# Nanobody design against Synechococcales mannose-6-phosphate isomerase

The starting design is a nanobody that rests on several strands and adjoining loops of mannose-6-phosphate isomerase from Synechococcales. All structures and changes in binding described here come from computation, not measurement.

Target sequence: MALETRQNRPWGWFEILGAADGYLVKRLCIHAGQRISLQRHNHRDEHWLVVAGQGELECDGQVIVAGPGTSLAVPRRAVHRISAGASDLILVEVQLGAPLSETDIERLADDYGRSIP

Starting nanobody: QVQLVESGGGLVQAGGSLRLSCAASGRTSSINAMGWFRQAPGKEREFVAAILLSTGFTYYADSVKGRFTISRDNAKNTVYLQMNSLKPEDTAVYYCAANTRIGGILKESSSYDYWGQGTQVTVSS

Predicted complex (target, then binder):
Amino acid sequence: MALETRQNRPWGWFEILGAADGYLVKRLCIHAGQRISLQRHNHRDEHWLVVAGQGELECDGQVIVAGPGTSLAVPRRAVHRISAGASDLILVEVQLGAPLSETDIERLADDYGRSIP
Amino acid sequence: QVQLVESGGGLVQAGGSLRLSCAASGRTSSINAMGWFRQAPGKEREFVAAILLSTGFTYYADSVKGRFTISRDNAKNTVYLQMNSLKPEDTAVYYCAANTRIGGILKESSSYDYWGQGTQVTVSS
């Protein structure tokens, strides 16, 4: 049985660890020196907990220098980004909301040339 | 344990440019980020720019975005602030700062453990 449903991205990967009505849990790996798009979502809050590596967590223009144990809550519509430092950054993200969809994303800046409105 | 020395300040006409330098020495391997703050007379110290030494990622205050550029040398021991299109409101003492702590907010002065003595920038109209 597959224990994870890993999805690759230019910055690394994520995998869904669990989901039920109103929530979804992901593990993300952001490869060293990479970062996700600067983005926001309309229909979910996110809660982040760094479990390995060092990097930065950004929400609404505030940037936190992060390592294992650093956490941050991201309200819906907050502009956010996660950046890895010199090593891979691994974190767990809990999404709360409805509907929860991978298409609920507005990218504001992206290192990889994906769509920016 | 970390020493920071700024240079490059001075008097310049509005519209002009200056380049500030900040050299770090001592236990520089502990530095996560270096940044610039500024303080005008009677004002609180405010964030200008920061750079993450491991990646080169940069962050700016809105008031300077597009006009100022923070950068680093290859050894990551010196950072620079290129200030273009200077305005009288940019007049301040500019301080270099270094962050060595996890959990700090990069744009908050309280998150920086080490500070230079400052360099005066005066922009005349």
């Amino acid at each position: 049985m597959a224990l994870e449903t890993r999805q690759n991205r230019p910055w690394g990967w994520f995998e869904i660890l669990g989901a039920a009505d109103g929530y979804l849990v992901k593990r993300l790996c952001i490869h060293a020196g990479q970062r996700i798009s600067l983005q926001r979502h309309n229909h979910r809050d996110e809660h982040w907990l760094v479990v390995a590596g060092q990097g930065e967590l950004e929400c609404d223009g505030q940037v936190i220098v992060a390592g294992p144990g650093t956490s941050l809550a991201v309200p819906r519509r907050a502009v956010h980004r996660i950046s890895a430092g010199a090593s891979d950054l691994i974190l767990v993200e809990v999404q709360l909301g409805a509907p929860l969809s991978e298409t609920d994303i507005e990218r504001l800046a992206d290192d990889y040339g994906r769509s920016i409105p | 344990q970390v020493q920071l020395v700024e240079s490059g300040g001075g008097l310049v006409q509005a519209g002009g440019s200056l380049r500030l330098s900040c050299a770090a020495s001592g236990r520089t391997s502990s530095i996560n980020a270096m940044g610039w703050f500024r303080q005008a007379p009677g004002k609180e110290r405010e964030f200008v720019a920061a750079i993450l030494l491991s990646t080169g990622f940069t962050y700016y205050a809105d008031s300077v975005k597009g006009r100022f550029t923070i950068s680093r040398d290859n050894a990551k021991n010196t950072v620079y602030l290129q200030m273009n299109s200077l305005k009288p409101e940019d007049t301040a003492v500019y301080y270099c700062a270094a962050n060595t702590r996890i959990g700090g907010i990069l744009k908050e002065s309280s998150s920086y453990d080490y500070w230079g003595q400052g360099t005066q920038v005066t922009v005349s109209s």

Numbering runs sequentially along each chain, not by an antibody scheme. The binder's CDR3 lies along a target strand, forming backbone hydrogen bonds from Gly103 and Gly104 to target Val65 and from Leu106 to target Val63. Its CDR2 covers a neighbouring patch that includes target Arg35, Glu56, Ser83 and Gly85, while CDR1 touches target Val65. Each variant carries one mutation in the template, meaning the best design so far.

1. G103M adds a long side chain to the CDR3 glycine whose backbone pairs with target Val65. The variant is predicted to bind far more weakly and is set aside. It cannot be placed on the target reliably, so its contacts are unknown. This stretch of the loop may need the small size or backbone freedom of glycine.

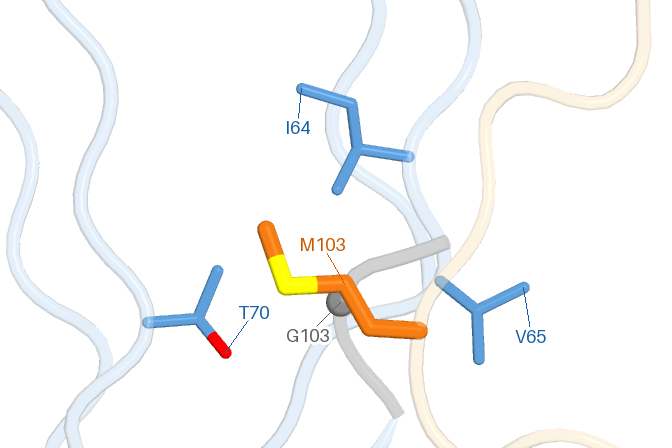
G103M near target Ile64, Val65 and Thr70, with the old residue in gray, the new one in orange and the target residues in blue. Dashes in these pictures mark polar contacts in a single prediction; the text counts only contacts that most of the models share.

2. T55S removes a methyl group from the CDR2 threonine that rests against target Gly85. This is expected to enhance affinity, and the variant becomes the template. Binder Ser55 and Tyr59 both gain hydrogen bonds to target Glu56, and binder Ser54 now meets target Gly85, although binder Ile102 loses contact with target Val65. The smaller side chain probably lets its hydroxyl reach the carboxylate, a good hydrogen-bond acceptor.

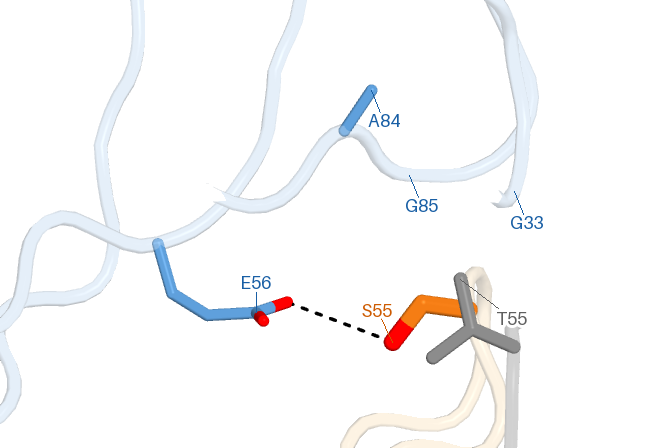
T55S with target Gly33, Glu56, Ala84 and Gly85.

3. F57Y adds a hydroxyl to the CDR2 ring lying across target Gly33, Gln34, Arg35 and Ser83. Predicted binding is about the same, so the template keeps Phe57. Tyrosine still covers target Arg35 and Ser83, but exchanges the other two contacts for a hydrogen bond to the Gly33 backbone. The gain and loss appear to balance.

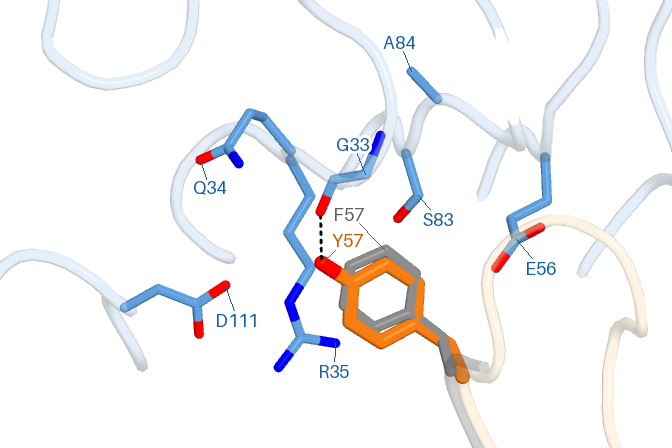
F57Y among target residues including Gly33, Gln34, Arg35 and Ser83.

4. N32L replaces the CDR1 asparagine touching target Val65 with a nonpolar residue of similar size. The mutation is predicted to improve binding and is carried forward. Leu32 keeps that contact, and binder Leu52 now reaches the same valine. A hydrocarbon side chain is probably a better partner for valine than an amide, which gives up favorable contact with water when buried.

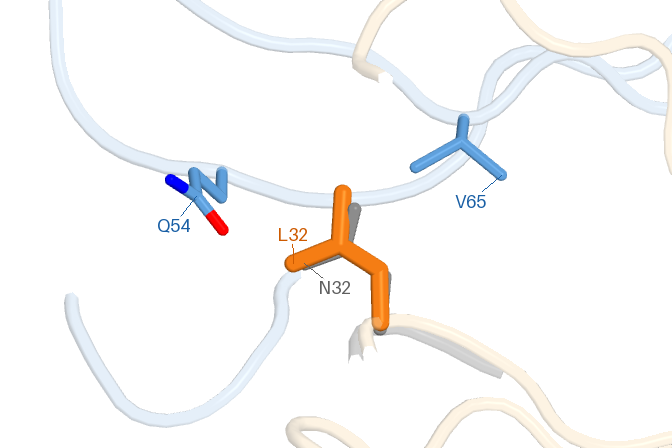
N32L beside target Gln54 and Val65.

5. Y59H changes the CDR2 tyrosine that hydrogen-bonds to target Glu56 and lies against both Glu56 and Val63. Little change in affinity is expected, and Tyr59 stays. Histidine reproduces these contacts, while binder Leu106 gains contact with target Val65 and binder Ser55 loses its bond to Glu56. Another ring with a hydrogen-bond donor seems able to do the tyrosine's job.

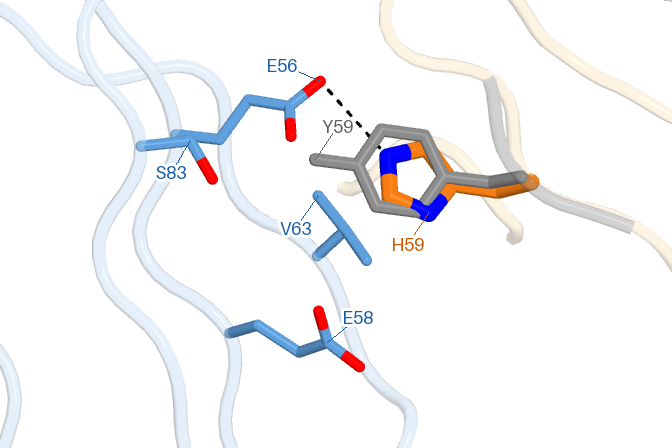
Y59H with target Glu56, Glu58, Val63 and Ser83.

6. Y59A puts a methyl group in place of the same tyrosine side chain, which spans target Glu56 and Val63. This is predicted to impair binding severely, and the template is unchanged. No dependable model of the complex emerges. Alanine has neither a ring nor a side-chain donor, which is the likely cause, though there are no contacts to confirm it.

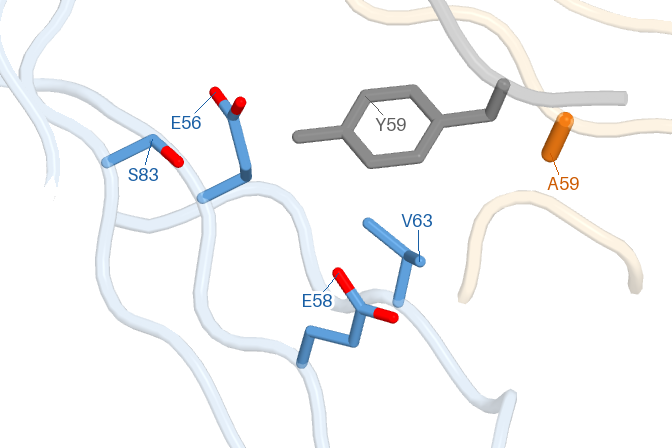
Y59A near target Glu56, Glu58, Val63 and Ser83.

7. G103R introduces a long, charged side chain where the CDR3 backbone bonds to target Val65. The mutation is expected to reduce affinity and is dropped. Arginine keeps the backbone bond, adds a hydrogen bond to the backbone of target Gly69 and touches target Thr70, so the contacts do not explain the loss. Together with the methionine result, this suggests that a long side chain strains the loop here.

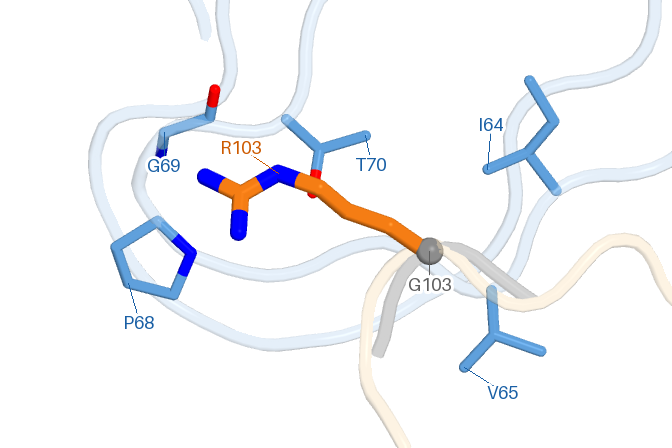
G103R with target Ile64, Val65, Pro68, Gly69 and Thr70.

8. Y59N substitutes a short amide for the tyrosine that bonds to target Glu56 and leans on target Val63. The variant is predicted to bind much more weakly, so Tyr59 is retained. Asparagine touches only Val63, and binder Ser55 also loses its bond to Glu56. New contacts from binder Leu52, Ser55 and Leu106 to target Gly55, Gly85 and Val65, respectively, do not compensate. A polar group apparently needs the reach and surface of a ring to serve at this position.

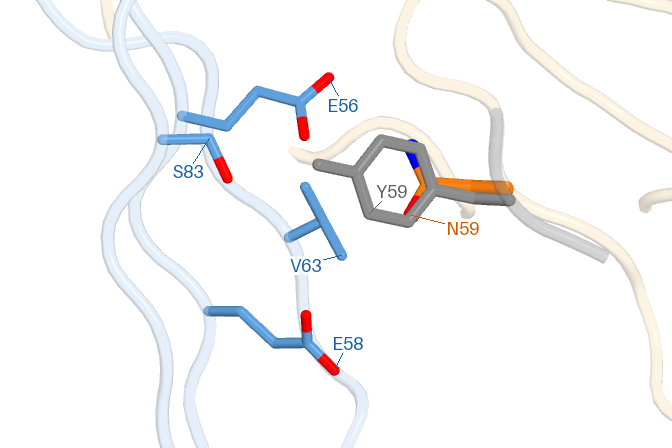
Y59N alongside target Glu56, Glu58, Val63 and Ser83.

9. L52G removes the CDR2 side chain that contacts target Glu56 and Val65. The change is predicted to boost binding and enters the template. Gly52 only grazes Glu56, while binder Leu106 now settles against Val65. Leu52 may have crowded the interface or held hydrocarbon too close to the charged glutamate, but the contacts alone do not establish why its removal helps.

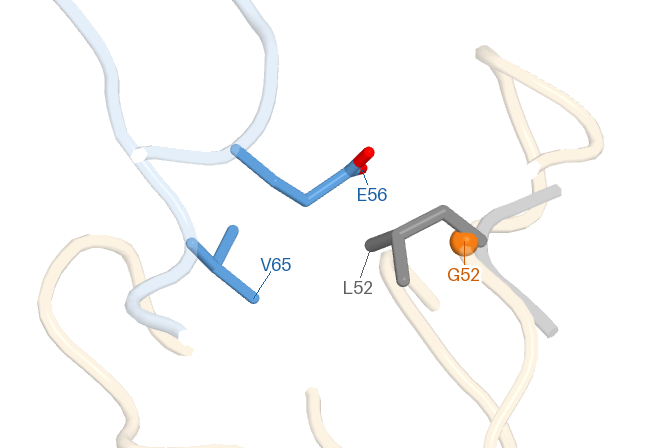
L52G next to target Glu56 and Val65.

10. R101K exchanges one positive side chain for another at a CDR3 position that just brushes target Val65. Predicted affinity holds steady, and Arg101 remains. Lysine makes equally little contact, probably because the position lies at the margin of the interface.

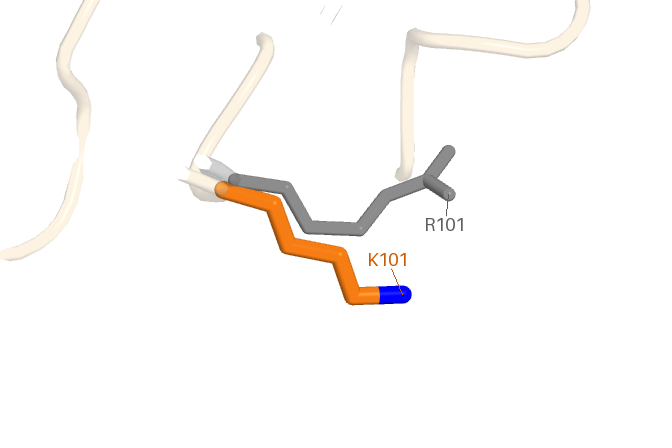
R101K, with no target residue near enough to be shown.

11. E108I replaces a CDR3 glutamate, in faint contact with target Gln62, with a branched nonpolar residue. The variant is predicted to bind about as tightly as the template and is not adopted. Isoleucine also scarcely reaches Gln62, so it probably has little surface to bury. The template's backbone hydrogen bond between binder Ser54 and target Ala86 disappears without evident cost.

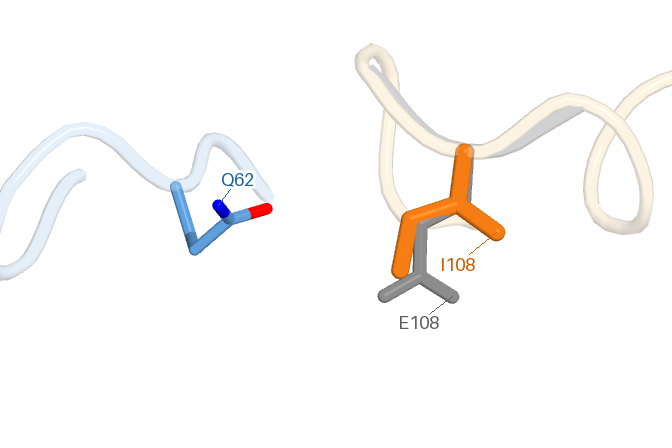
E108I beside target Gln62.

12. S54R lengthens the CDR2 residue whose backbone bonds to target Ala86. No appreciable effect on binding is predicted, and Ser54 stays. Arginine preserves the bond and rests on target Gly85, while binder Ile102 loses contact with target Gln54. The tolerance may reflect an interaction made mainly through the backbone.

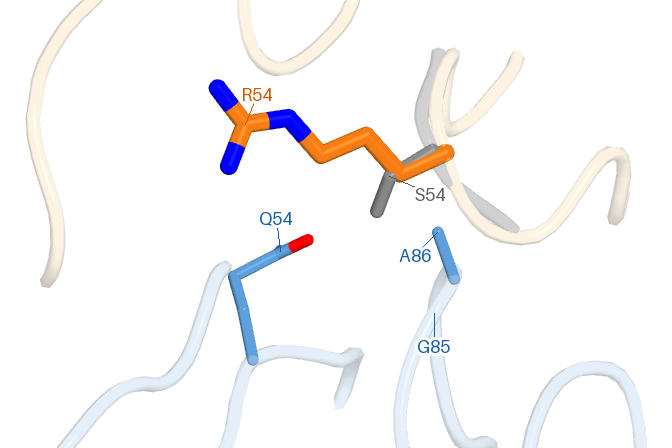
S54R with target Gln54, Gly85 and Ala86.

13. F57H puts a smaller, more polar ring where phenylalanine covers target Gly33, Gln34, Arg35 and Ser83. This is predicted to diminish binding, so Phe57 is kept. Histidine holds only Arg35 and Ser83, and the backbone bond from binder Ser54 to target Ala86 is lost. Since that bond also vanishes harmlessly with E108I, the likelier cause is reduced coverage of the target loop without the compensating hydrogen bond that tyrosine makes.

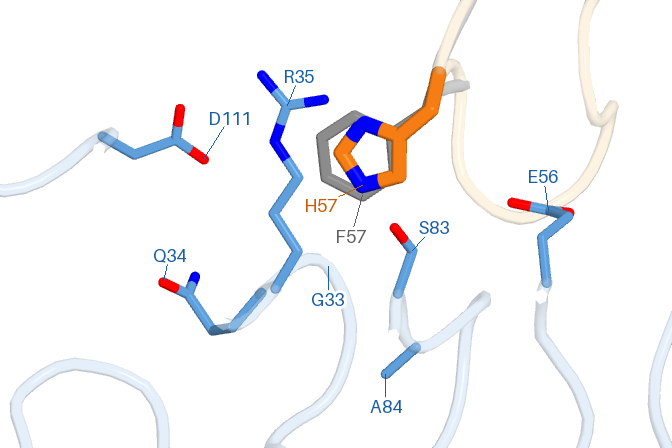
F57H among target residues including Gly33, Gln34, Arg35 and Ser83.

14. K107S shortens the CDR3 lysine that hydrogen-bonds to the backbone of target Gly61. Affinity is expected to stay much the same, and the template keeps Lys107. Serine makes no lasting contact with the target. The lysine's bond probably contributes little, as is common for flexible side chains that compete with water.

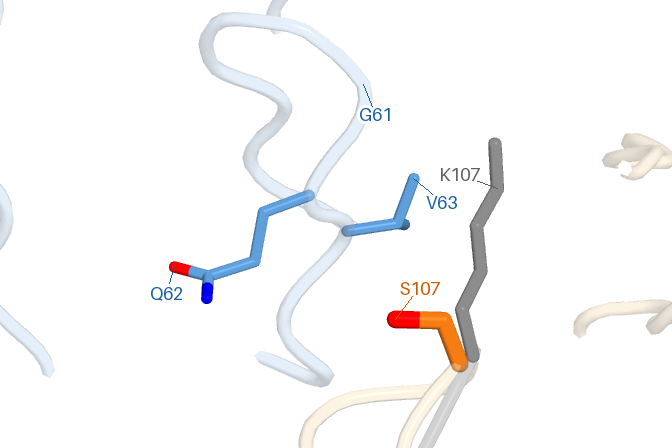
K107S near target Gly61, Gln62 and Val63.

15. R101L makes a nonpolar residue of the CDR3 arginine that skims target Val65. Predicted binding is essentially unchanged, and the mutation is not taken up. Leucine likewise hardly meets the valine, suggesting that neither charge nor hydrophobicity matters much here.

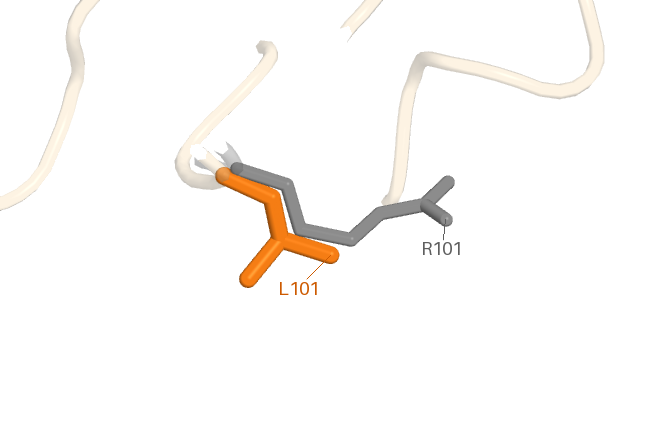
R101L, with no target residue close enough to appear.

16. S55I replaces the CDR2 serine that hydrogen-bonds to target Glu56 with a larger, nonpolar residue. The variant is predicted to bind more weakly, and Ser55 stays. Isoleucine contacts target Gly33 and Gly85 but cannot make the bond to Glu56. Binder Phe57 loses target Gly33 and Gln34, and binder Ser54 trades its backbone pairing with target Ala86 for a different hydrogen bond to that backbone. Like threonine, isoleucine branches close to the main chain, a shape that may fit poorly here.

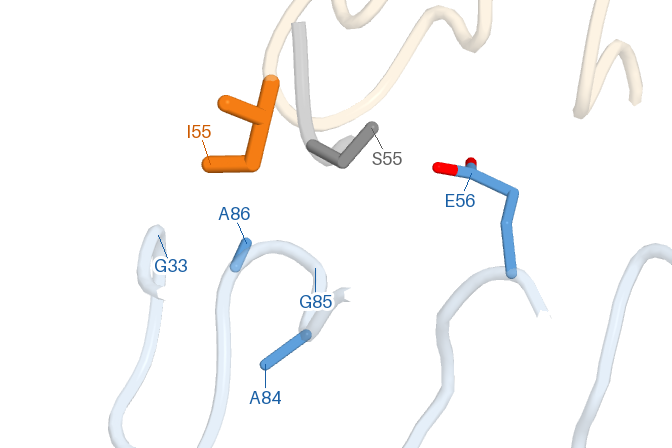
S55I with target Gly33, Glu56, Ala84, Gly85 and Ala86.

The best design is variant 9, which combines T55S, N32L and L52G. It is predicted to bind far more tightly than the starting nanobody, and its interface is modelled with confidence.

Final nanobody: QVQLVESGGGLVQAGGSLRLSCAASGRTSSILAMGWFRQAPGKEREFVAAIGLSSGFTYYADSVKGRFTISRDNAKNTVYLQMNSLKPEDTAVYYCAANTRIGGILKESSSYDYWGQGTQVTVSS

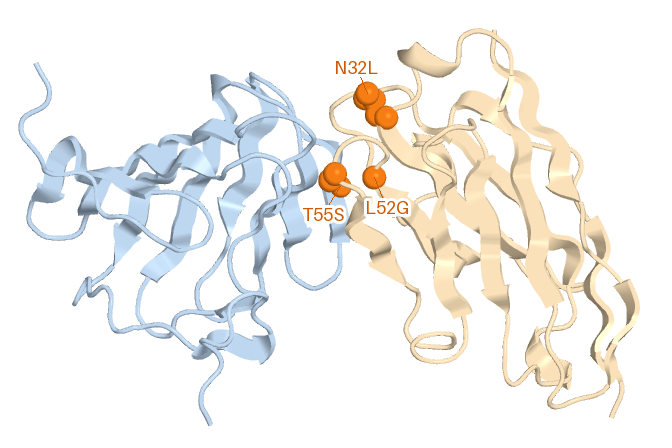
The whole final complex, with the target in pale blue, the binder in pale orange and the side chains that differ from the start as orange spheres.

The predictions favor a binder that pairs its CDR3 backbone with target Val63 and Val65 through Gly103, Gly104 and Leu106, and that covers Val65 with nonpolar side chains such as Leu32 and Leu106. Around target Glu56, they favor a small hydroxyl-bearing residue at binder position 55, a hydrogen-bonding ring (tyrosine or histidine) at 59, and glycine over leucine at 52. Binder position 57 does best with phenylalanine or tyrosine against the target's Gly33 to Arg35 loop and Ser83.

Binder positions 54, 101, 107 and 108 tolerate the substitutions tried, without predicted gain. The predictions argue against long side chains at 103, alanine or asparagine at 59, histidine at 57 and branched side chains at 55.